The target is a helix-turn-helix transcriptional regulator from Actinomycetes, or possibly one domain of it.

Target sequence: MVIFRRLLGEVLRAQRIRQGRTLRQVSADARVSLGYISEIERGQKEASSELLAALCAALDVPLSEILSEVSDAVALEEAALAMQLEDVTLDTTAMEQPLPDAGPRSGDVVASAA

Starting binder sequence: PTKKEQIEKLIKLGEGFIEEGLELILQALARGELSEEEKLEHIEDIIDYTLEDVRWVLNKIKEVINA

Modelled complex:
Amino acid sequence: MVIFRRLLGEVLRAQRIRQGRTLRQVSADARVSLGYISEIERGQKEASSELLAALCAALDVPLSEILSEVSDAVALEEAALAMQLEDVTLDTTAMEQPLPDAGPRSGDVVASAA
Amino acid sequence: PTKKEQIEKLIKLGEGFIEEGLELILQALARGELSEEEKLEHIEDIIDYTLEDVRWVLNKIKEVINA
């Protein structure tokens, strides 16, 4: 399932970043190339059971916690799809980056972008 | 930790993300089994991935300043 591969990668990436860790640091602990970890995080490759176990060990996070986060993310995607089937087909918020600042440009132009 | 210490750690993390992104691009360019079109697709994906990480860092710095 393409959705699962993408969401698993996003969950693993979020865990790594929350811990303030680079790909290089996780690569050393998991004994996996940083390119391969990057491909997993970007949803470009499937993680084998053994690779997933190595990544969880390197991140010091139980596999059960990772799977729980993926399950929650999948549930949100499934609910969103169900809502599309009941309502208007498209509600596209184009090109949204990680959360924008709190308001229209008030004060300095740089204040919201810094 | 102080706000300054938090921001300094975030800057170092962002520098690391940029260096790794550049390393991944060089690795994609060096892959002889990929066509030029495949290399471009990988490089574009790596750029987007790296910029998302950098934006995350900048937003965290903003949060620390405003905390």

Every structure and binding change described here is a computational prediction, not an experimental observation.

## Mutant 1

Q: How does E20I + N59A change the predicted affinity of the starting binder, our first template?

A: It falls sharply, and the model cannot place the mutant reliably. Glu20, on binder helix 1, hydrogen-bonds to the target's Thr22 and to the backbone of Leu23 and Arg24, which isoleucine's side chain cannot do. Binder Asn59 has no lasting target contact, so position 20 is the likelier cause.

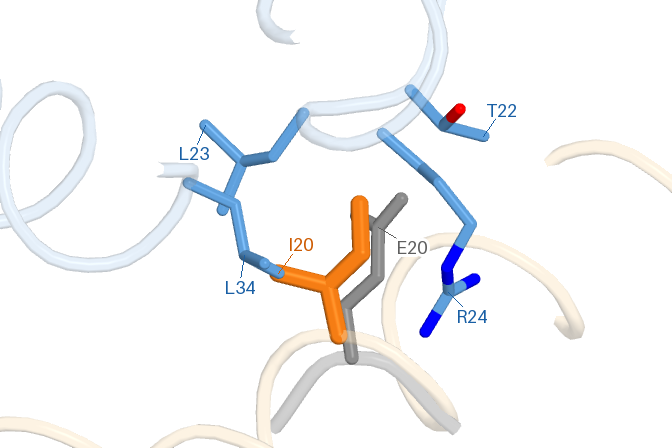
E20I overlaid on the earlier pose by target Thr22, Leu23, Arg24 and Leu34, with the old side chain gray, the new one orange and the target blue. The close-ups each come from a single predicted structure, whose polar contacts are dashed; a bond that most other predictions lack is treated as absent in the text.

## Mutant 2

Q: How does E19L + Y49F compare with the template?

A: It is predicted to underperform badly, with no dependable pose. Tyr49, on binder helix 2, nestles among the target's Arg13, Leu23, Ser38 and Arg42 and hydrogen-bonds to Arg16 and Glu41. Phenylalanine keeps the ring but lacks the hydroxyl for those bonds. Since binder Glu19 makes no regular contact, that hydroxyl is the main suspect.

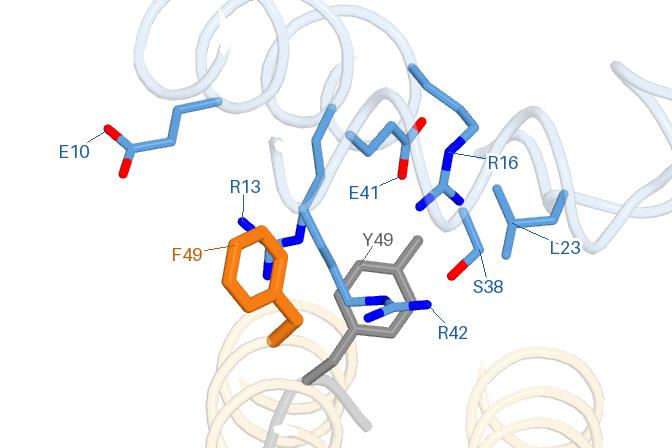
Y49F among target Arg13, Arg16, Leu23, Ser38, Glu41 and Arg42.

## Mutant 3

Q: Could Y49Q + D53A cost the binder some of its predicted grip?

A: Yes, the modelled grip loosens greatly, and the binding position becomes uncertain. Glutamine lacks the broad ring of binder Tyr49, while alanine cannot make the salt bridges from binder Asp53 to target Arg13 and Arg16. Either loss could be responsible.

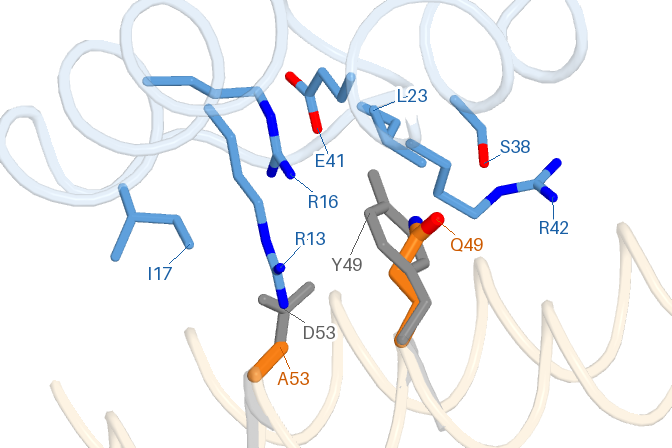
Y49Q + D53A overlaid on the earlier pose near target Arg13, Arg16, Glu41 and Arg42.

## Mutant 4

Q: Is it fair to say that F17Y + W56Y outperforms the template in predicted binding?

A: Yes, it does. Binder Phe17 only grazes the target, whereas Tyr17 rests on target Thr22 and hydrogen-bonds to the backbone of Arg21, in an adjoining loop. Binder position 56 lies against target Ile17 with either ring. The added hydroxyl at 17 may explain the gain, though neither replacement is tested alone. This mutant becomes the template.

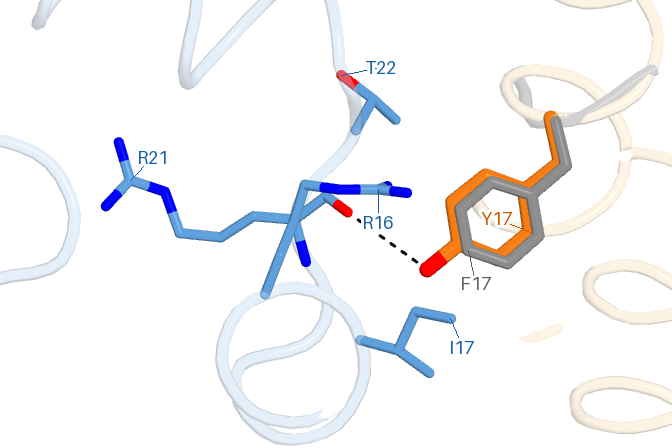
F17Y beside target Arg16, Ile17, Arg21 and Thr22.

## Mutant 5

Q: Should D53E be considered a downgrade?

A: No, the prediction is essentially a lateral move. The longer Glu53 keeps the salt bridges to target Arg13 and Arg16 and reaches Ile17, but also brings its negative charge near target Glu41. Extra contact and repulsion may cancel. The template keeps Asp53.

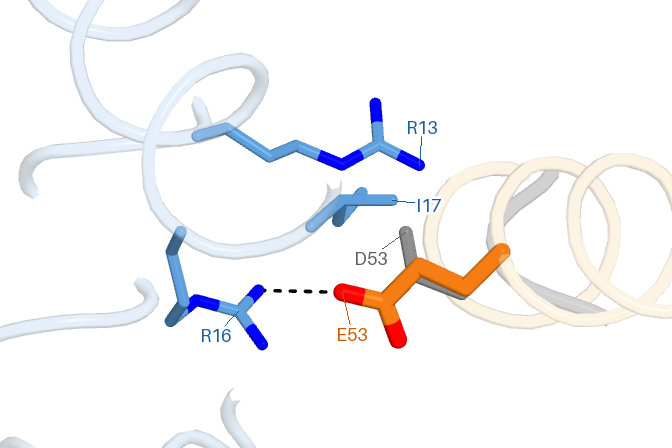
D53E facing target Arg13, Arg16 and Ile17.

## Mutant 6

Q: What happens to predicted affinity with Y17E + L24K?

A: It drops steeply, and no convincing complex emerges. Glutamate removes the binder ring that covers target Thr22. Lysine puts a charge where binder Leu24 meets target Leu34 and Ser38, a spot that seems better suited to a nonpolar group. We cannot separate these effects, and both replacements are dropped.

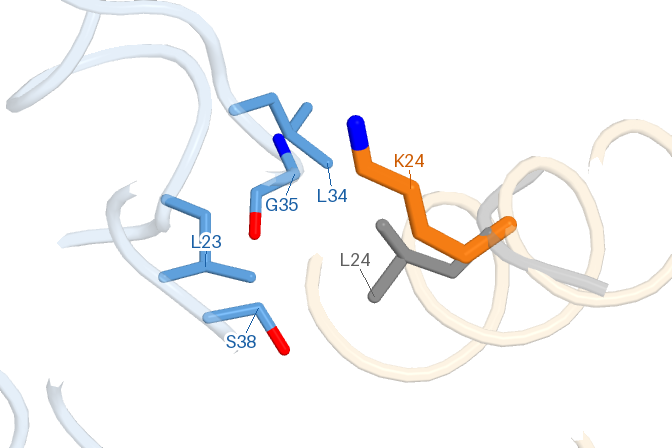
L24K overlaid on the earlier pose near target Leu23, Leu34, Gly35 and Ser38.

## Mutant 7

Q: How does E19Q + E20D measure up against the template?

A: It is predicted to outperform it. Binder Asp20 gives up glutamate's contacts with target Thr22 and Leu34 but keeps the hydrogen bonds to the backbone of Leu23 and Arg24. Those residues begin a helix, where free backbone NH groups welcome a carboxylate, and the shorter side chain may cap it more economically. Binder position 19 only brushes target Arg24 before and after, so the contacts do not settle the credit. Both replacements enter the template.

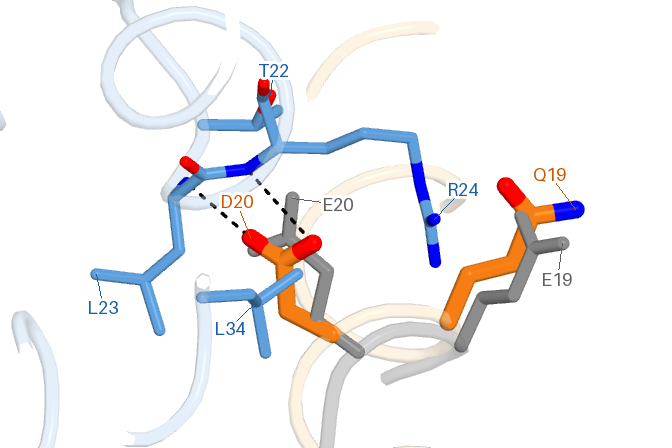
E19Q + E20D near target Thr22, Leu23, Arg24 and Leu34.

## Mutant 8

Q: Might E23R loosen the modelled grip?

A: Yes, the predicted loss is large. Binder Glu23, salt-bridged to target Arg24 in the starting design, now only skims Arg24 and Leu34. With arginine there, the binder shifts, and the new side chain grazes target Ile17 instead. Binder Tyr49 loses its hydrogen bonds to target Arg16 and Glu41, and Asp53 its salt bridge to Arg16. Repulsion from this arginine-rich target is a plausible trigger. Glu23 stays.

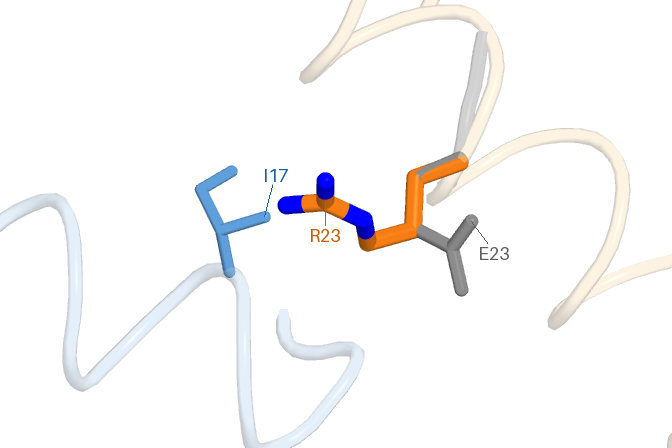
E23R near target Ile17, with the old binder overlaid on the new pose.

## Mutant 9

Q: Can we say that D20L + Y56W beats the template in predicted binding?

A: No, it falls far short, and the model finds no trustworthy placement. Binder Trp56 was tolerated in the starting design, so suspicion falls on Leu20. Like isoleucine earlier, its side chain cannot accept hydrogen bonds from the backbone of target Leu23 and Arg24.

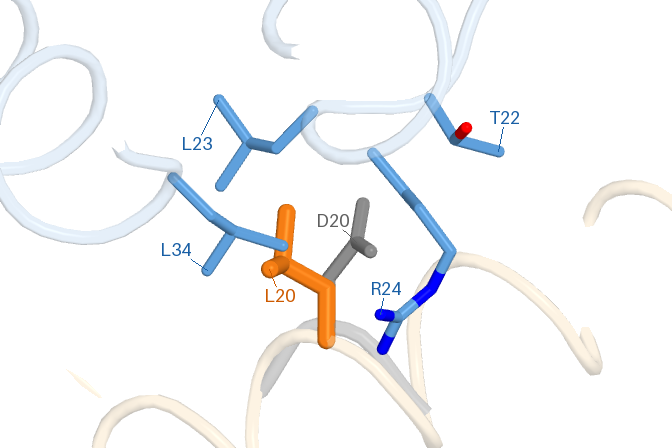
D20L overlaid on the earlier pose near target Thr22, Leu23, Arg24 and Leu34.

## Mutant 10

Q: Would L13H + Y17N count as a step down?

A: Yes, it is a predicted downgrade. Binder His13 keeps leucine's contact with target Gly20, hydrogen-bonds to its backbone and reaches Arg21 and Thr22. But binder Tyr17, which in this template leans on target Ile17 and Thr22, becomes an asparagine that hardly meets Thr22. Binder Tyr49 also loses its bond to target Arg16. These losses may outweigh the new contacts, so the template stands.

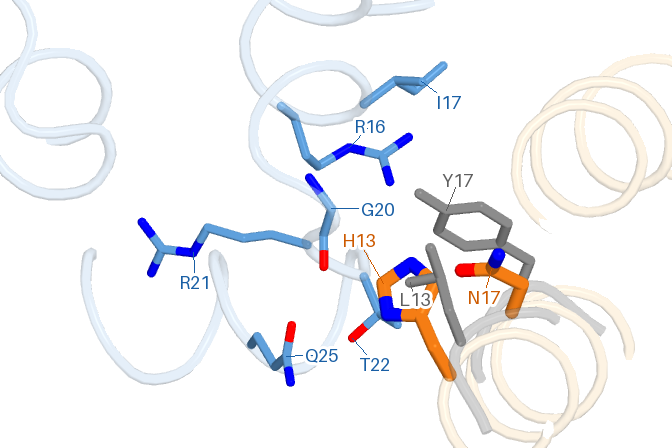
L13H + Y17N beside target Ile17, Gly20, Arg21 and Thr22.

## Mutant 11

Q: Which way does H42E move predicted affinity?

A: It rises. His42, on binder helix 2, makes only glancing contact with target Gln44. Glutamate there forms a salt bridge with the target's Arg42, and binder Asp53 gains contact with target Ile17. The new bridge apparently outweighs the like charge of nearby target Glu39. This single replacement joins the template.

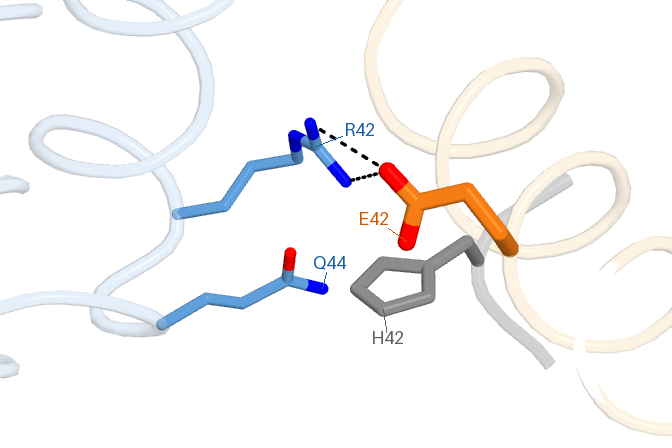
H42E near target Arg42 and Gln44.

## Mutant 12

Q: How does L24Y + Y49S fare against the template?

A: It is expected to do far worse, and its pose is unresolved. At binder position 49, serine has a hydroxyl but probably cannot reach target Arg16 and Glu41 or fill the ring's space. Tyrosine at binder position 24 may also crowd target Leu34 and Ser38.

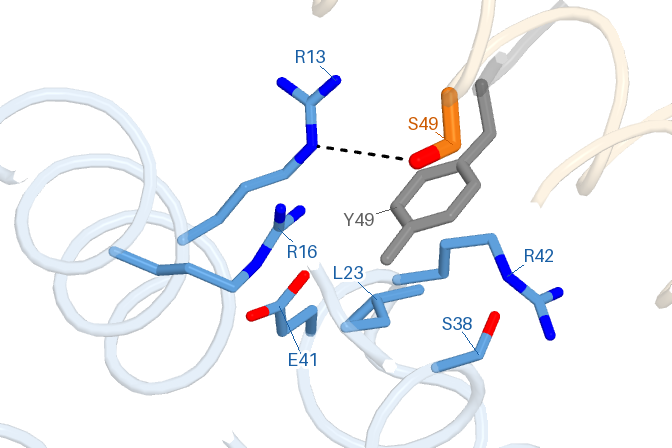
Y49S among target Arg13, Arg16, Leu23, Ser38, Glu41 and Arg42.

## Mutant 13

Q: Could L24I + Y49T weaken the predicted hold on the target?

A: Yes, the modelled hold loosens. Binder Ile24 preserves leucine's contacts with target Leu34 and Ser38. Binder Thr49 touches only target Arg42 and loses tyrosine's hydrogen bonds, making it the likelier culprit. The contacts do not explain why this drop is milder than in the earlier position 49 mutants.

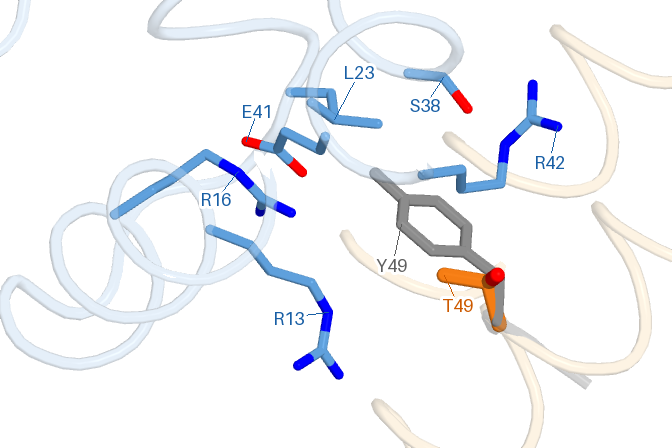
Y49T among target Arg13, Arg16, Leu23, Ser38, Glu41 and Arg42.

## Mutant 14

Q: Is it accurate to say that D20E + Y49D improves predicted binding?

A: No, it underperforms by a wide margin. Binder Glu20 restores a residue that earlier templates tolerated, with its hydrogen bonds intact. Binder Asp49 gains a salt bridge to target Arg13 but loses Leu23, Ser38, Arg16 and Glu41, and binder Asp53 loses its bridge to Arg16. A new charge pair seems a poor trade for the tyrosine.

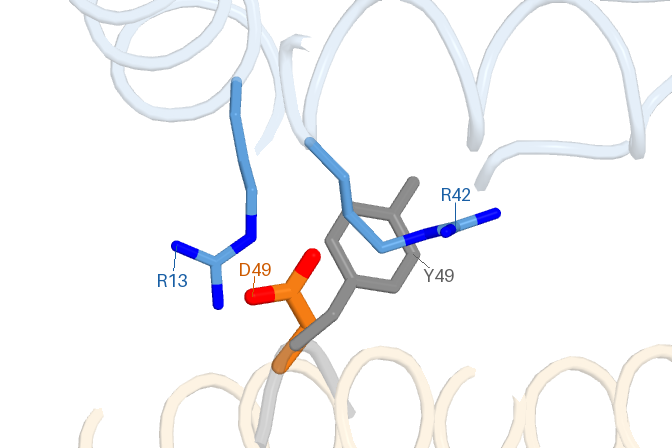
Y49D near target Arg13 and Arg42, with the old binder overlaid on the new pose.

## Mutant 15

Q: Should we regard I46L + D53F as a downgrade?

A: Yes, by prediction it is. Binder Leu46 meets target Arg42 more fully than isoleucine does. Binder Phe53 lies against target Arg13 and Ile17 but forfeits the salt bridges to Arg13 and Arg16, and binder Tyr49 loses its bond to Arg16. Since glutamate was tolerated at 53, negative charge appears to matter more there than added nonpolar surface.

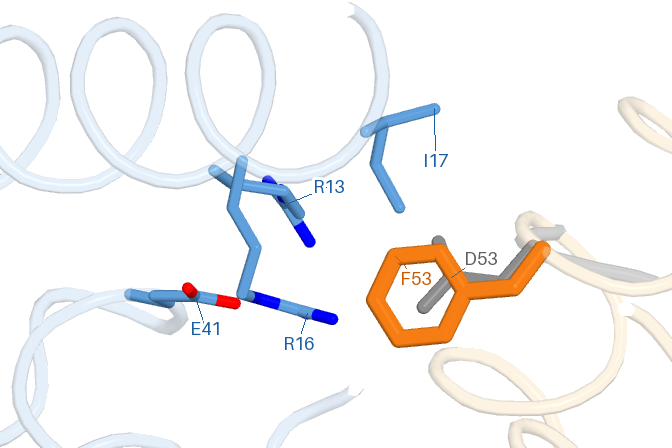
D53F beside target Arg13, Arg16, Ile17 and Glu41.

## Mutant 16

Q: What does G16H + Y49D do to predicted affinity?

A: It falls sharply. Binder His16 gains contact with target Thr22, which glycine scarcely reaches. Binder Asp49 again bridges to target Arg13 while abandoning most of tyrosine's partners. The bridges from binder Asp45 to target Arg42 and binder Asp53 to target Arg16 also disappear. Two large losses sharing Y49D point toward that replacement.

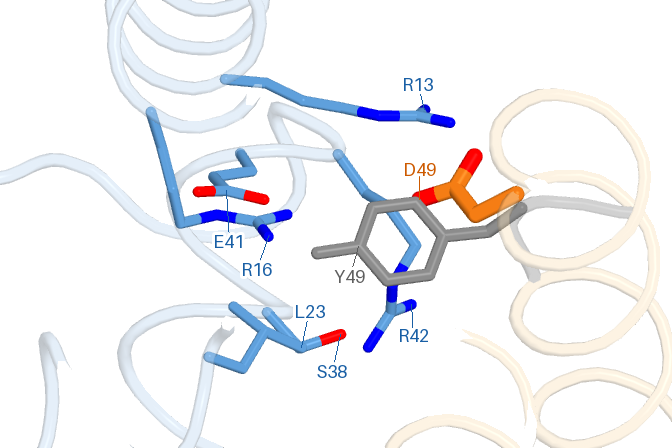
Y49D among target Arg13, Arg16, Leu23, Ser38, Glu41 and Arg42.

## What the predictions favor

The best design is mutant 11, which carries F17Y + E19Q + E20D + H42E + W56Y. It has a confidently modelled interface and is predicted to bind far better than the starting design.

Final binder sequence: PTKKEQIEKLIKLGEGYIQDGLELILQALARGELSEEEKLEEIEDIIDYTLEDVRYVLNKIKEVINA

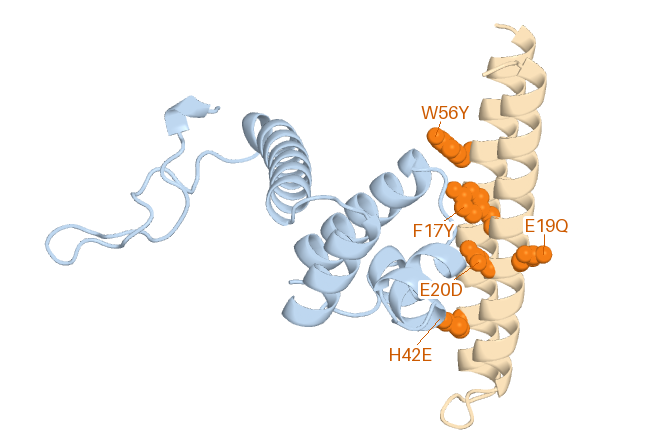
The final complex, with the target pale blue, the binder pale orange and side chains that differ from the start as orange spheres.

The predictions favor tyrosine at binder position 49, with a ring to sit among target Arg13, Leu23, Ser38 and Arg42 and a hydroxyl to reach Arg16 and Glu41. Every mutant replacing it fares worse, though each carries a second replacement. Binder position 20 favors a carboxylate against the backbone of target Leu23 and Arg24, with aspartate in the best design.

Acidic binder residues suit the target's arginines: Glu42 and Asp45 pair with Arg42, Glu52 with Arg13, and Asp53 with Arg13 and Arg16. Binder Arg31 supplies the opposite pairing, with target Glu39.

The remaining contacts rely on nonpolar or aromatic side chains. Binder Leu13 covers target Gly20 and Arg21, Tyr17 covers Ile17 and Thr22, Leu24 meets Leu34 and Ser38, and Tyr56 meets Ile17.

In the binder, the predictions argue against nonpolar residues at 20, arginine at 23, and giving up the tyrosine at 49 or the acid at 53. More tentatively, they disfavor losing the ring at 17 or putting a charged or bulky residue at 24.